Mutations in a minibinder against a DjlA N-terminal domain-containing protein

A phenylalanine on one of the target's helices lay at the middle of the binding site, with an arginine one turn away and a largely hydrophobic loop alongside. The target was a co-chaperone DjlA N-terminal domain-containing protein from Bacillota, and the sequence used may be a single domain of it. All structures and binding outcomes described here were computed rather than measured.

Target sequence: MMYEQDYIMRIIANLVQFLARIVFGKDTATYELSRDEEHKESDELHKALVVLLSEGEINEAENLLFDKFNPKDNRHMMVAVDFYHRLNNLDDGVLQENDFSREEIEEGLRDIASKAGIVILNRHGVT

Starting binder sequence: DYEKAVKKIEKMNRTERKIYLGILFNIYNTLADAWNDSGGDPKIDKALKYIEKLILRINRLLQ

Folding the sequences together gives this model.
Amino acid sequence: MMYEQDYIMRIIANLVQFLARIVFGKDTATYELSRDEEHKESDELHKALVVLLSEGEINEAENLLFDKFNPKDNRHMMVAVDFYHRLNNLDDGVLQENDFSREEIEEGLRDIASKAGIVILNRHGVT
Amino acid sequence: DYEKAVKKIEKMNRTERKIYLGILFNIYNTLADAWNDSGGDPKIDKALKYIEKLILRINRLLQ
């Protein structure tokens, strides 16, 4: 049955796709490890987020993302986009068990974009 | 087509640009849904790239 959750999931998927395309020219929201350098702050952040998500610590992972996010680093944007893409692929039940919602995914993604200077109007801003 | 759209955007005030940006995101959502449903139709991809360029131009002008 089609409800607001299906609509919100599509909006989130389209925002994820938009950001992946404009920042990295990619059709997919997959963060790829840089591997060329002995240090990559974005690689470490990505790995930490994946671990926290595997442990069901969604809110802790989002807090870490916002704590470490560098808006001047495009790789951090891709880490964020990958993160919200993973959240949007979770079932509603998994999100609810972890005190999270589709609305919070959309809001978090818009907030990250805003920190990087990308204005994305929310659904409530329509005429 | 693109050059004419950019000239229009450059003449807009801040409020007009925000309104146009909202319209572009609505169009983008529709095209992105169609692109995904089609398995990546290159004609739709080209339209998505056009809308992305306009959104980015408006964003730079809103800075």

The 63-residue binder met this phenylalanine, F18, and its surroundings with its second and third helices. Each variant was compared with the parent, the best design up to that point.

N59E replaced a helix 3 asparagine that lay against target I118 and V119 and hydrogen-bonded to the V119 backbone. Due to N59E, the predicted interaction was severely undermined. The variant could not be placed reliably on the target. Glutamate is longer and cannot donate a hydrogen bond, and its charge probably suited this hydrophobic loop poorly.

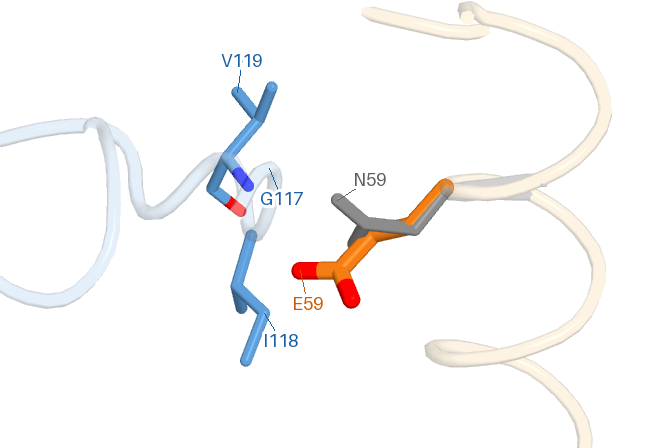
N59E overlaid on the parent's pose near target G117, I118 and V119, with the old side chain gray, the new one orange and target residues blue. Here and below, any dashes link polar atoms that lie close in one sampled model; some don't hold up in repeat predictions, and the text doesn't count them.

K49Y changed a helix 3 lysine that only grazed target R21. The variant's predicted grip was no tighter or looser than before, and the parent was retained. Tyrosine also just brushed R21, suggesting a position too peripheral to matter much.

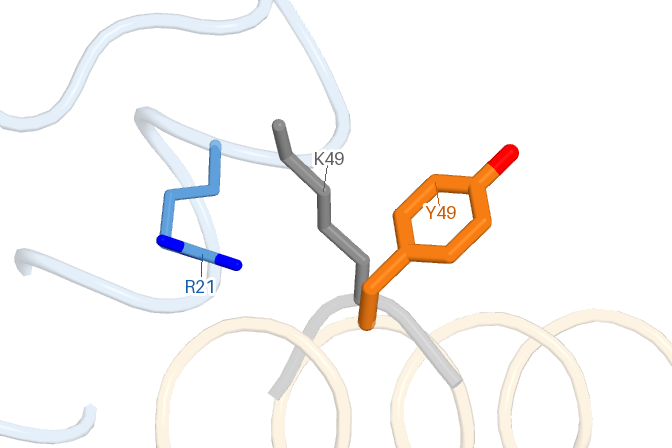
K49Y beside target R21.

N59Y put an aromatic ring in place of the asparagine that contacted target I118 and V119. The predicted consequence was greatly weakened binding. No dependable pose emerged, possibly because the ring was too bulky for the space beside the loop.

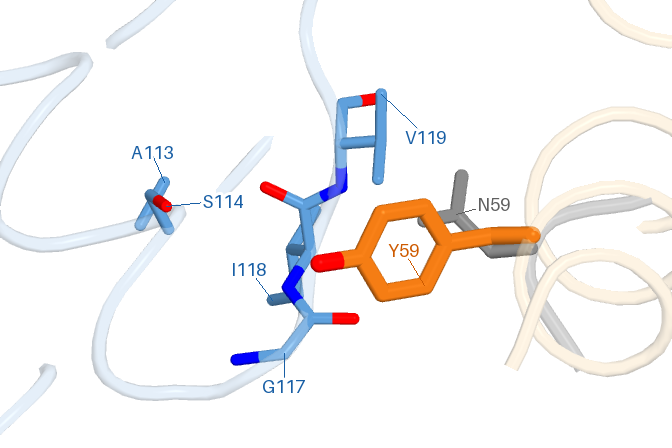
N59Y overlaid on the parent's pose near target A113, S114, G117, I118 and V119.

L48F enlarged a helix 3 leucine that rested on target R21. Due to L48F, the modelled interaction was undermined. The binder's position became uncertain. Aromatic rings can stack on arginine, but a rigid ring may have fitted poorly here.

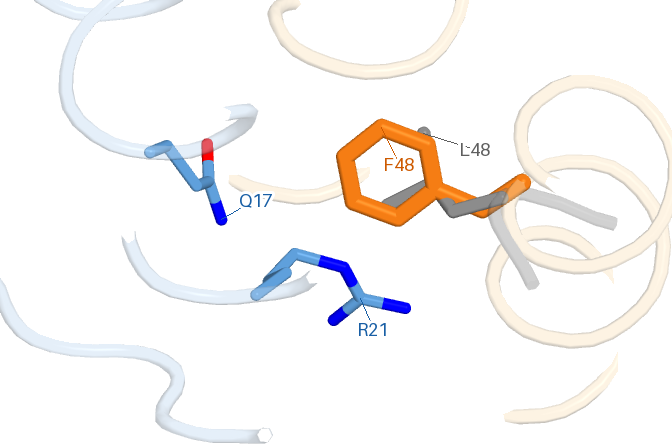
L48F near target Q17 and R21.

N59V substituted a small hydrophobic residue for the asparagine bonded to the backbone of target V119. The variant's predicted grip was far looser than before, and no reliable complex was obtained. Hydrophobicity alone did not appear to serve here, since valine has no side-chain hydrogen-bonding group and its branched shape is less favorable in a helix.

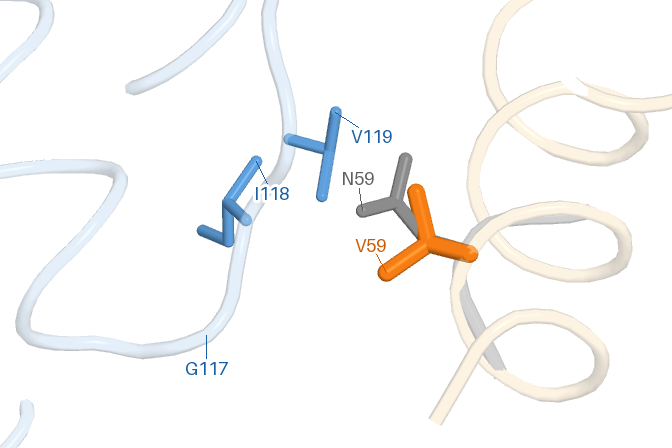
N59V overlaid on the parent's pose near target G117, I118 and V119.

W35H shrank a helix 2 tryptophan that lay against target Q17 and D27. The predicted consequence was preserved binding, and the parent stood. Histidine made only glancing contact with Q17, R21 and D27, so the larger ring's packing probably contributed little.

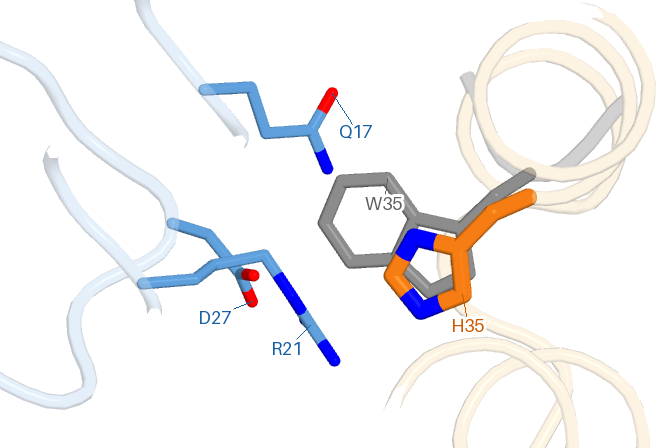
W35H near target Q17, R21 and D27.

L48M exchanged the leucine resting on target R21 for an unbranched methionine. Due to L48M, the predicted interaction was reinforced, and this variant became the parent. M48 still lay against R21, and binder Y28 gained a hydrogen bond to that arginine. The flexible methionine may have let R21 settle where the tyrosine could reach it.

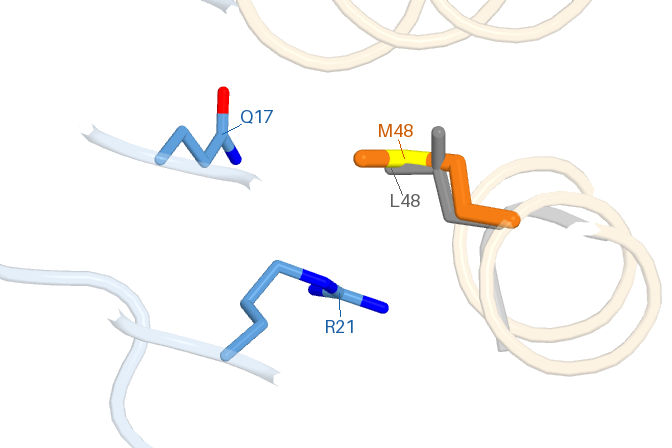
L48M near target Q17 and R21.

E52D shortened a helix 3 glutamate that touched target F18, R21 and I22 and formed a salt bridge with R21. The variant's modelled grip was much looser than before. It had no trustworthy pose. Because the charge was unchanged, the missing methylene was probably needed for reaching R21 or covering the hydrophobic residues.

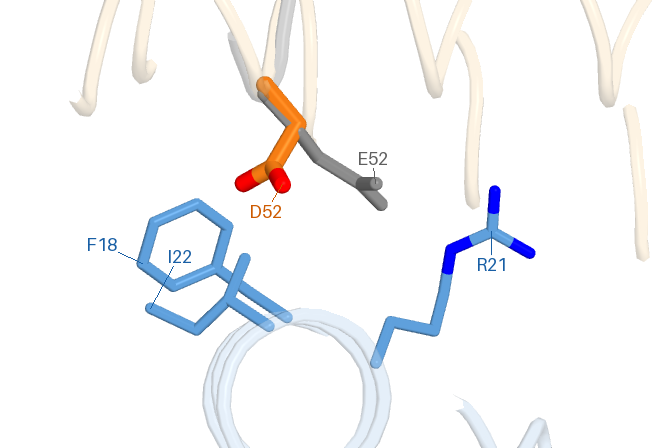
E52D overlaid on the parent's pose near target F18, R21 and I22.

M48S put a small polar residue in place of the methionine against target R21. The predicted consequence was sharply weakened binding. The complex was poorly defined, plausibly because serine was too short to support the aliphatic part of the arginine.

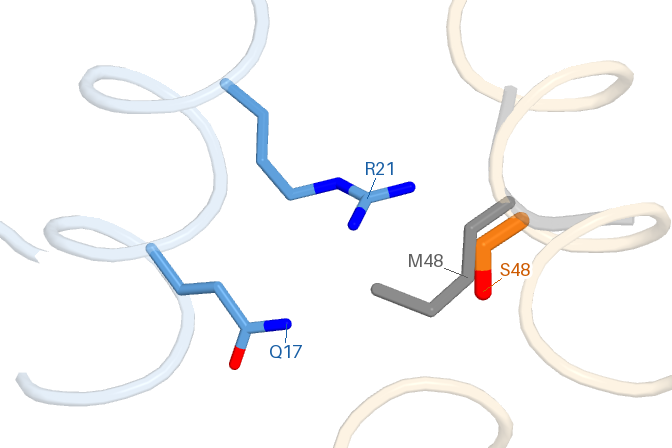
M48S near target Q17 and R21.

M48N replaced the same methionine, in contact with target R21, with an amide. Due to M48N, the predicted interaction was severely undermined, again leaving no reliable pose. Asparagine is close to leucine in size, so this position appeared to need nonpolar character, preferably in an aliphatic chain.

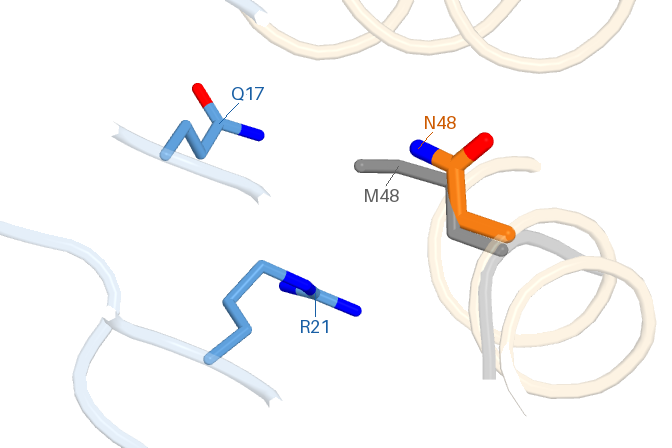
M48N near target Q17 and R21.

G22I added a side chain to a helix 2 glycine that scarcely reached target L121. The variant's predicted grip was far tighter than before, and it became the parent. The new isoleucine packed against target L121 and N122, while binder K18 gained contact with L121 and binder F25 with L15 and L121. Isoleucine probably filled a gap and helped gather a hydrophobic cluster around L121; removing a glycine may also have steadied the helix.

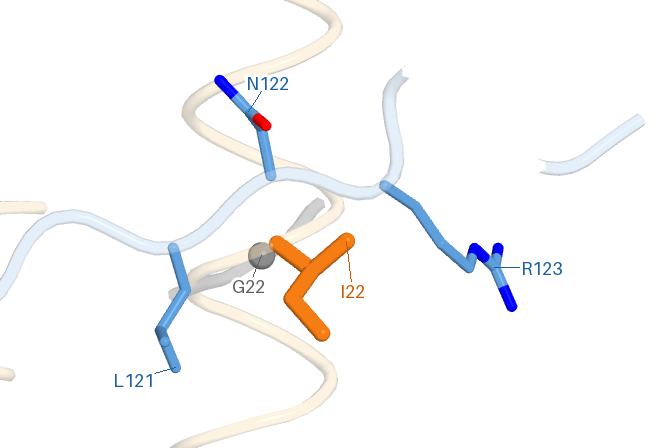
G22I near target L121, N122 and R123.

F25Y, K49D and N59Q were introduced together. Binder F25 had packed among target L15, F18, I120 and L121, K49 had grazed R21, and N59 had bonded to the V119 backbone. The predicted consequence was greatly weakened binding. No dependable pose was found, and the effects could not be separated. A hydroxyl in hydrophobic surroundings and a longer amide at position 59 were both plausible causes.

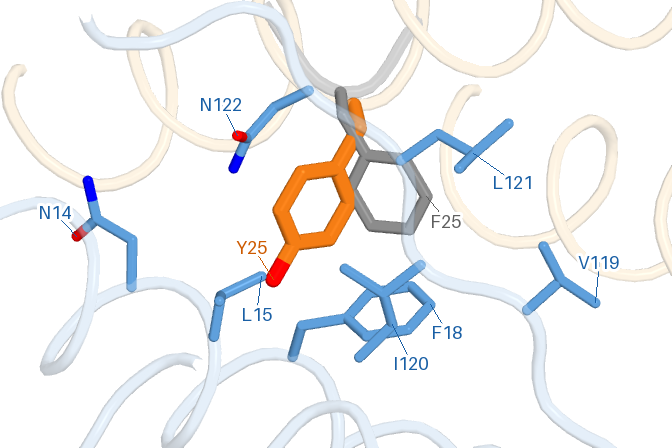
F25Y overlaid on the parent's pose near target N14, L15, F18 and V119 to N122.

K18H, L21I and I55N were also combined. Binder K18 had touched target L121, L21 had touched V119 and L121, and I55 had rested on F18. Due to these mutations, the modelled interaction was severely undermined. Binder H18 only brushed V119, I21 kept V119 but lost L121, and N55 remained against target F18. Reduced coverage of L121 and a polar group beside the aromatic ring may both have mattered, but no mutation was isolated.

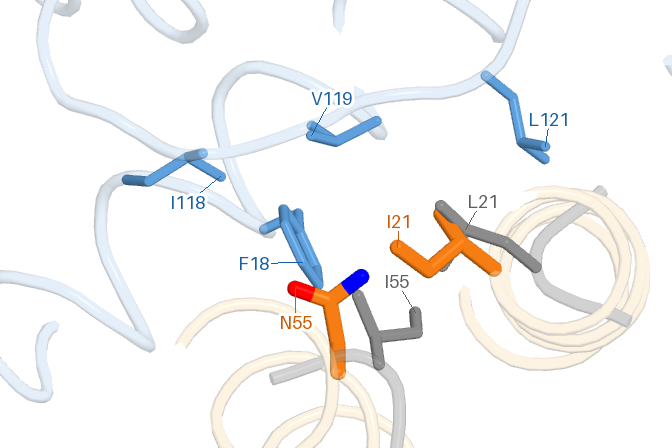
L21I and I55N near target F18, I118, V119 and L121.

D33N neutralized a helix 2 aspartate that, in this parent, formed a salt bridge with target R10 and a hydrogen bond with N14. The variant's predicted grip was essentially unchanged, and it was not carried forward. N33 touched R10 and hydrogen-bonded to both residues, although binder N29 lost its backbone hydrogen bond to N14. The amide's contacts apparently made up for the charge.

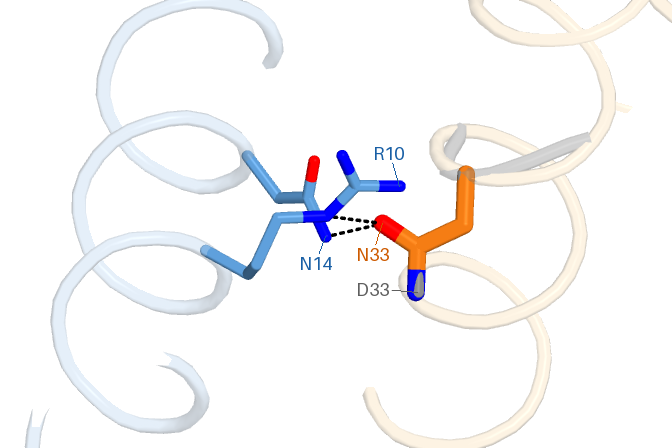
D33N beside target R10 and N14.

D33N was then combined with N26D and K53M. Binder D33 had engaged target R10 and N14, N26 had only just reached R123, and K53 had no persistent target contact. The predicted consequence was strengthened binding, and all three mutations passed into the new parent. D26 formed a salt bridge with R123, N33 touched R10 and bonded to N14, and M53 still made no lasting contact. As D33N alone had been neutral, the new salt bridge was the likeliest explanation, although N26D was never tested separately.

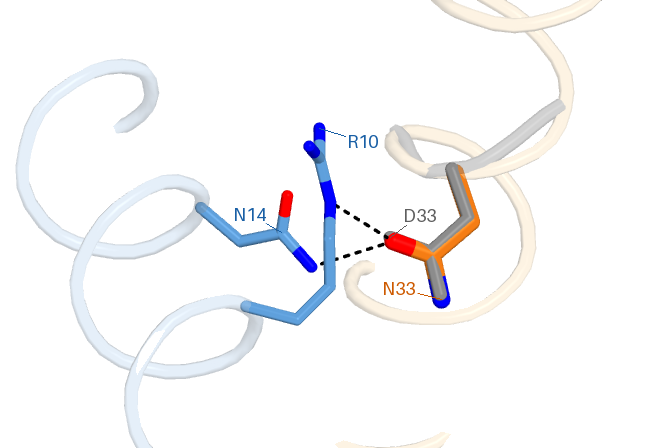
D33N, from the variant that also carried N26D and K53M, beside target R10 and N14.

N59Y was tried on this parent, whose asparagine still contacted target I118 and V119. Due to N59Y, the predicted interaction was severely undermined. Y59 kept both contacts and a hydrogen bond to the V119 backbone, but binder L21 lost contact with target V119, and binder F25 with target L15. The ring may have displaced neighboring packing, suggesting that this position depended on asparagine's size and shape as well as its hydrogen bond.

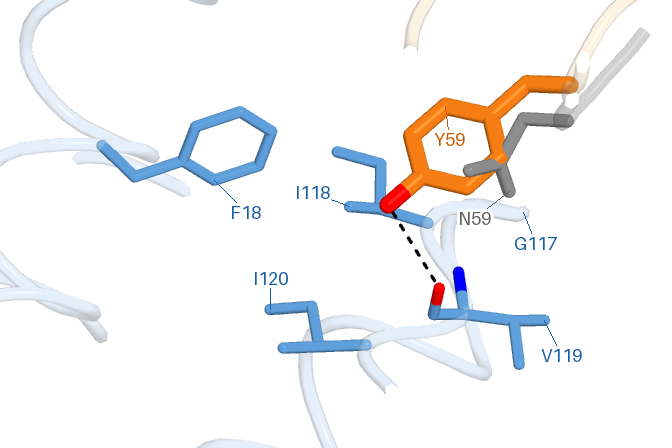
N59Y near target F18 and G117 to I120.

The best design therefore carried G22I, N26D, D33N, L48M and K53M. It was predicted to bind far better than the starting design, with a confidently modelled interface, although the hydrogen bond from binder Y28 to target R21 was no longer evident.

Final binder sequence: DYEKAVKKIEKMNRTERKIYLIILFDIYNTLANAWNDSGGDPKIDKAMKYIEMLILRINRLLQ

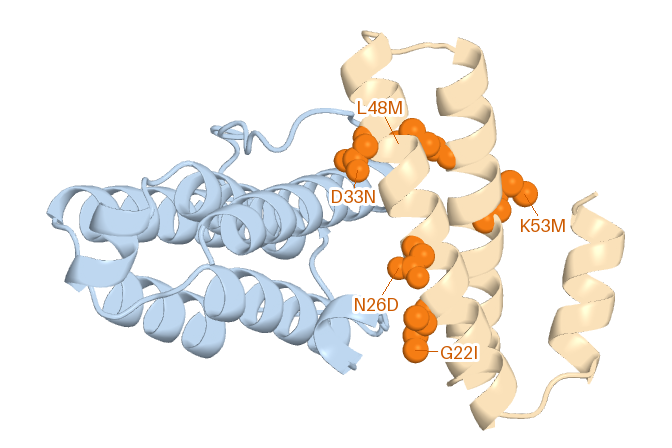
The final complex, with the target pale blue, the binder pale orange and the side chains that differ from the start as orange spheres.

Overall, the predictions favored continuous hydrophobic cover over target F18 and the loop from V119 to L121, supplied by binder L21, I22, F25, Y28 and I55. The largest predicted gain came from replacing glycine with isoleucine at binder position 22. Target R21 was best served by a flexible nonpolar methionine at position 48 and the full reach of glutamate at 52. The V119 backbone favored a compact asparagine at 59, and R123 probably favored an acid at 26. Binder N29 and either aspartate or asparagine at 33 provided hydrogen bonds to target N14, while positions 35 and 49 tolerated the single changes tried. The predictions argued against aromatic or short polar residues at 48, a shorter acid at 52 and every tested replacement of N59. Less certainly, since the evidence came from combined mutations, they also argued against polar groups at 25 and 55.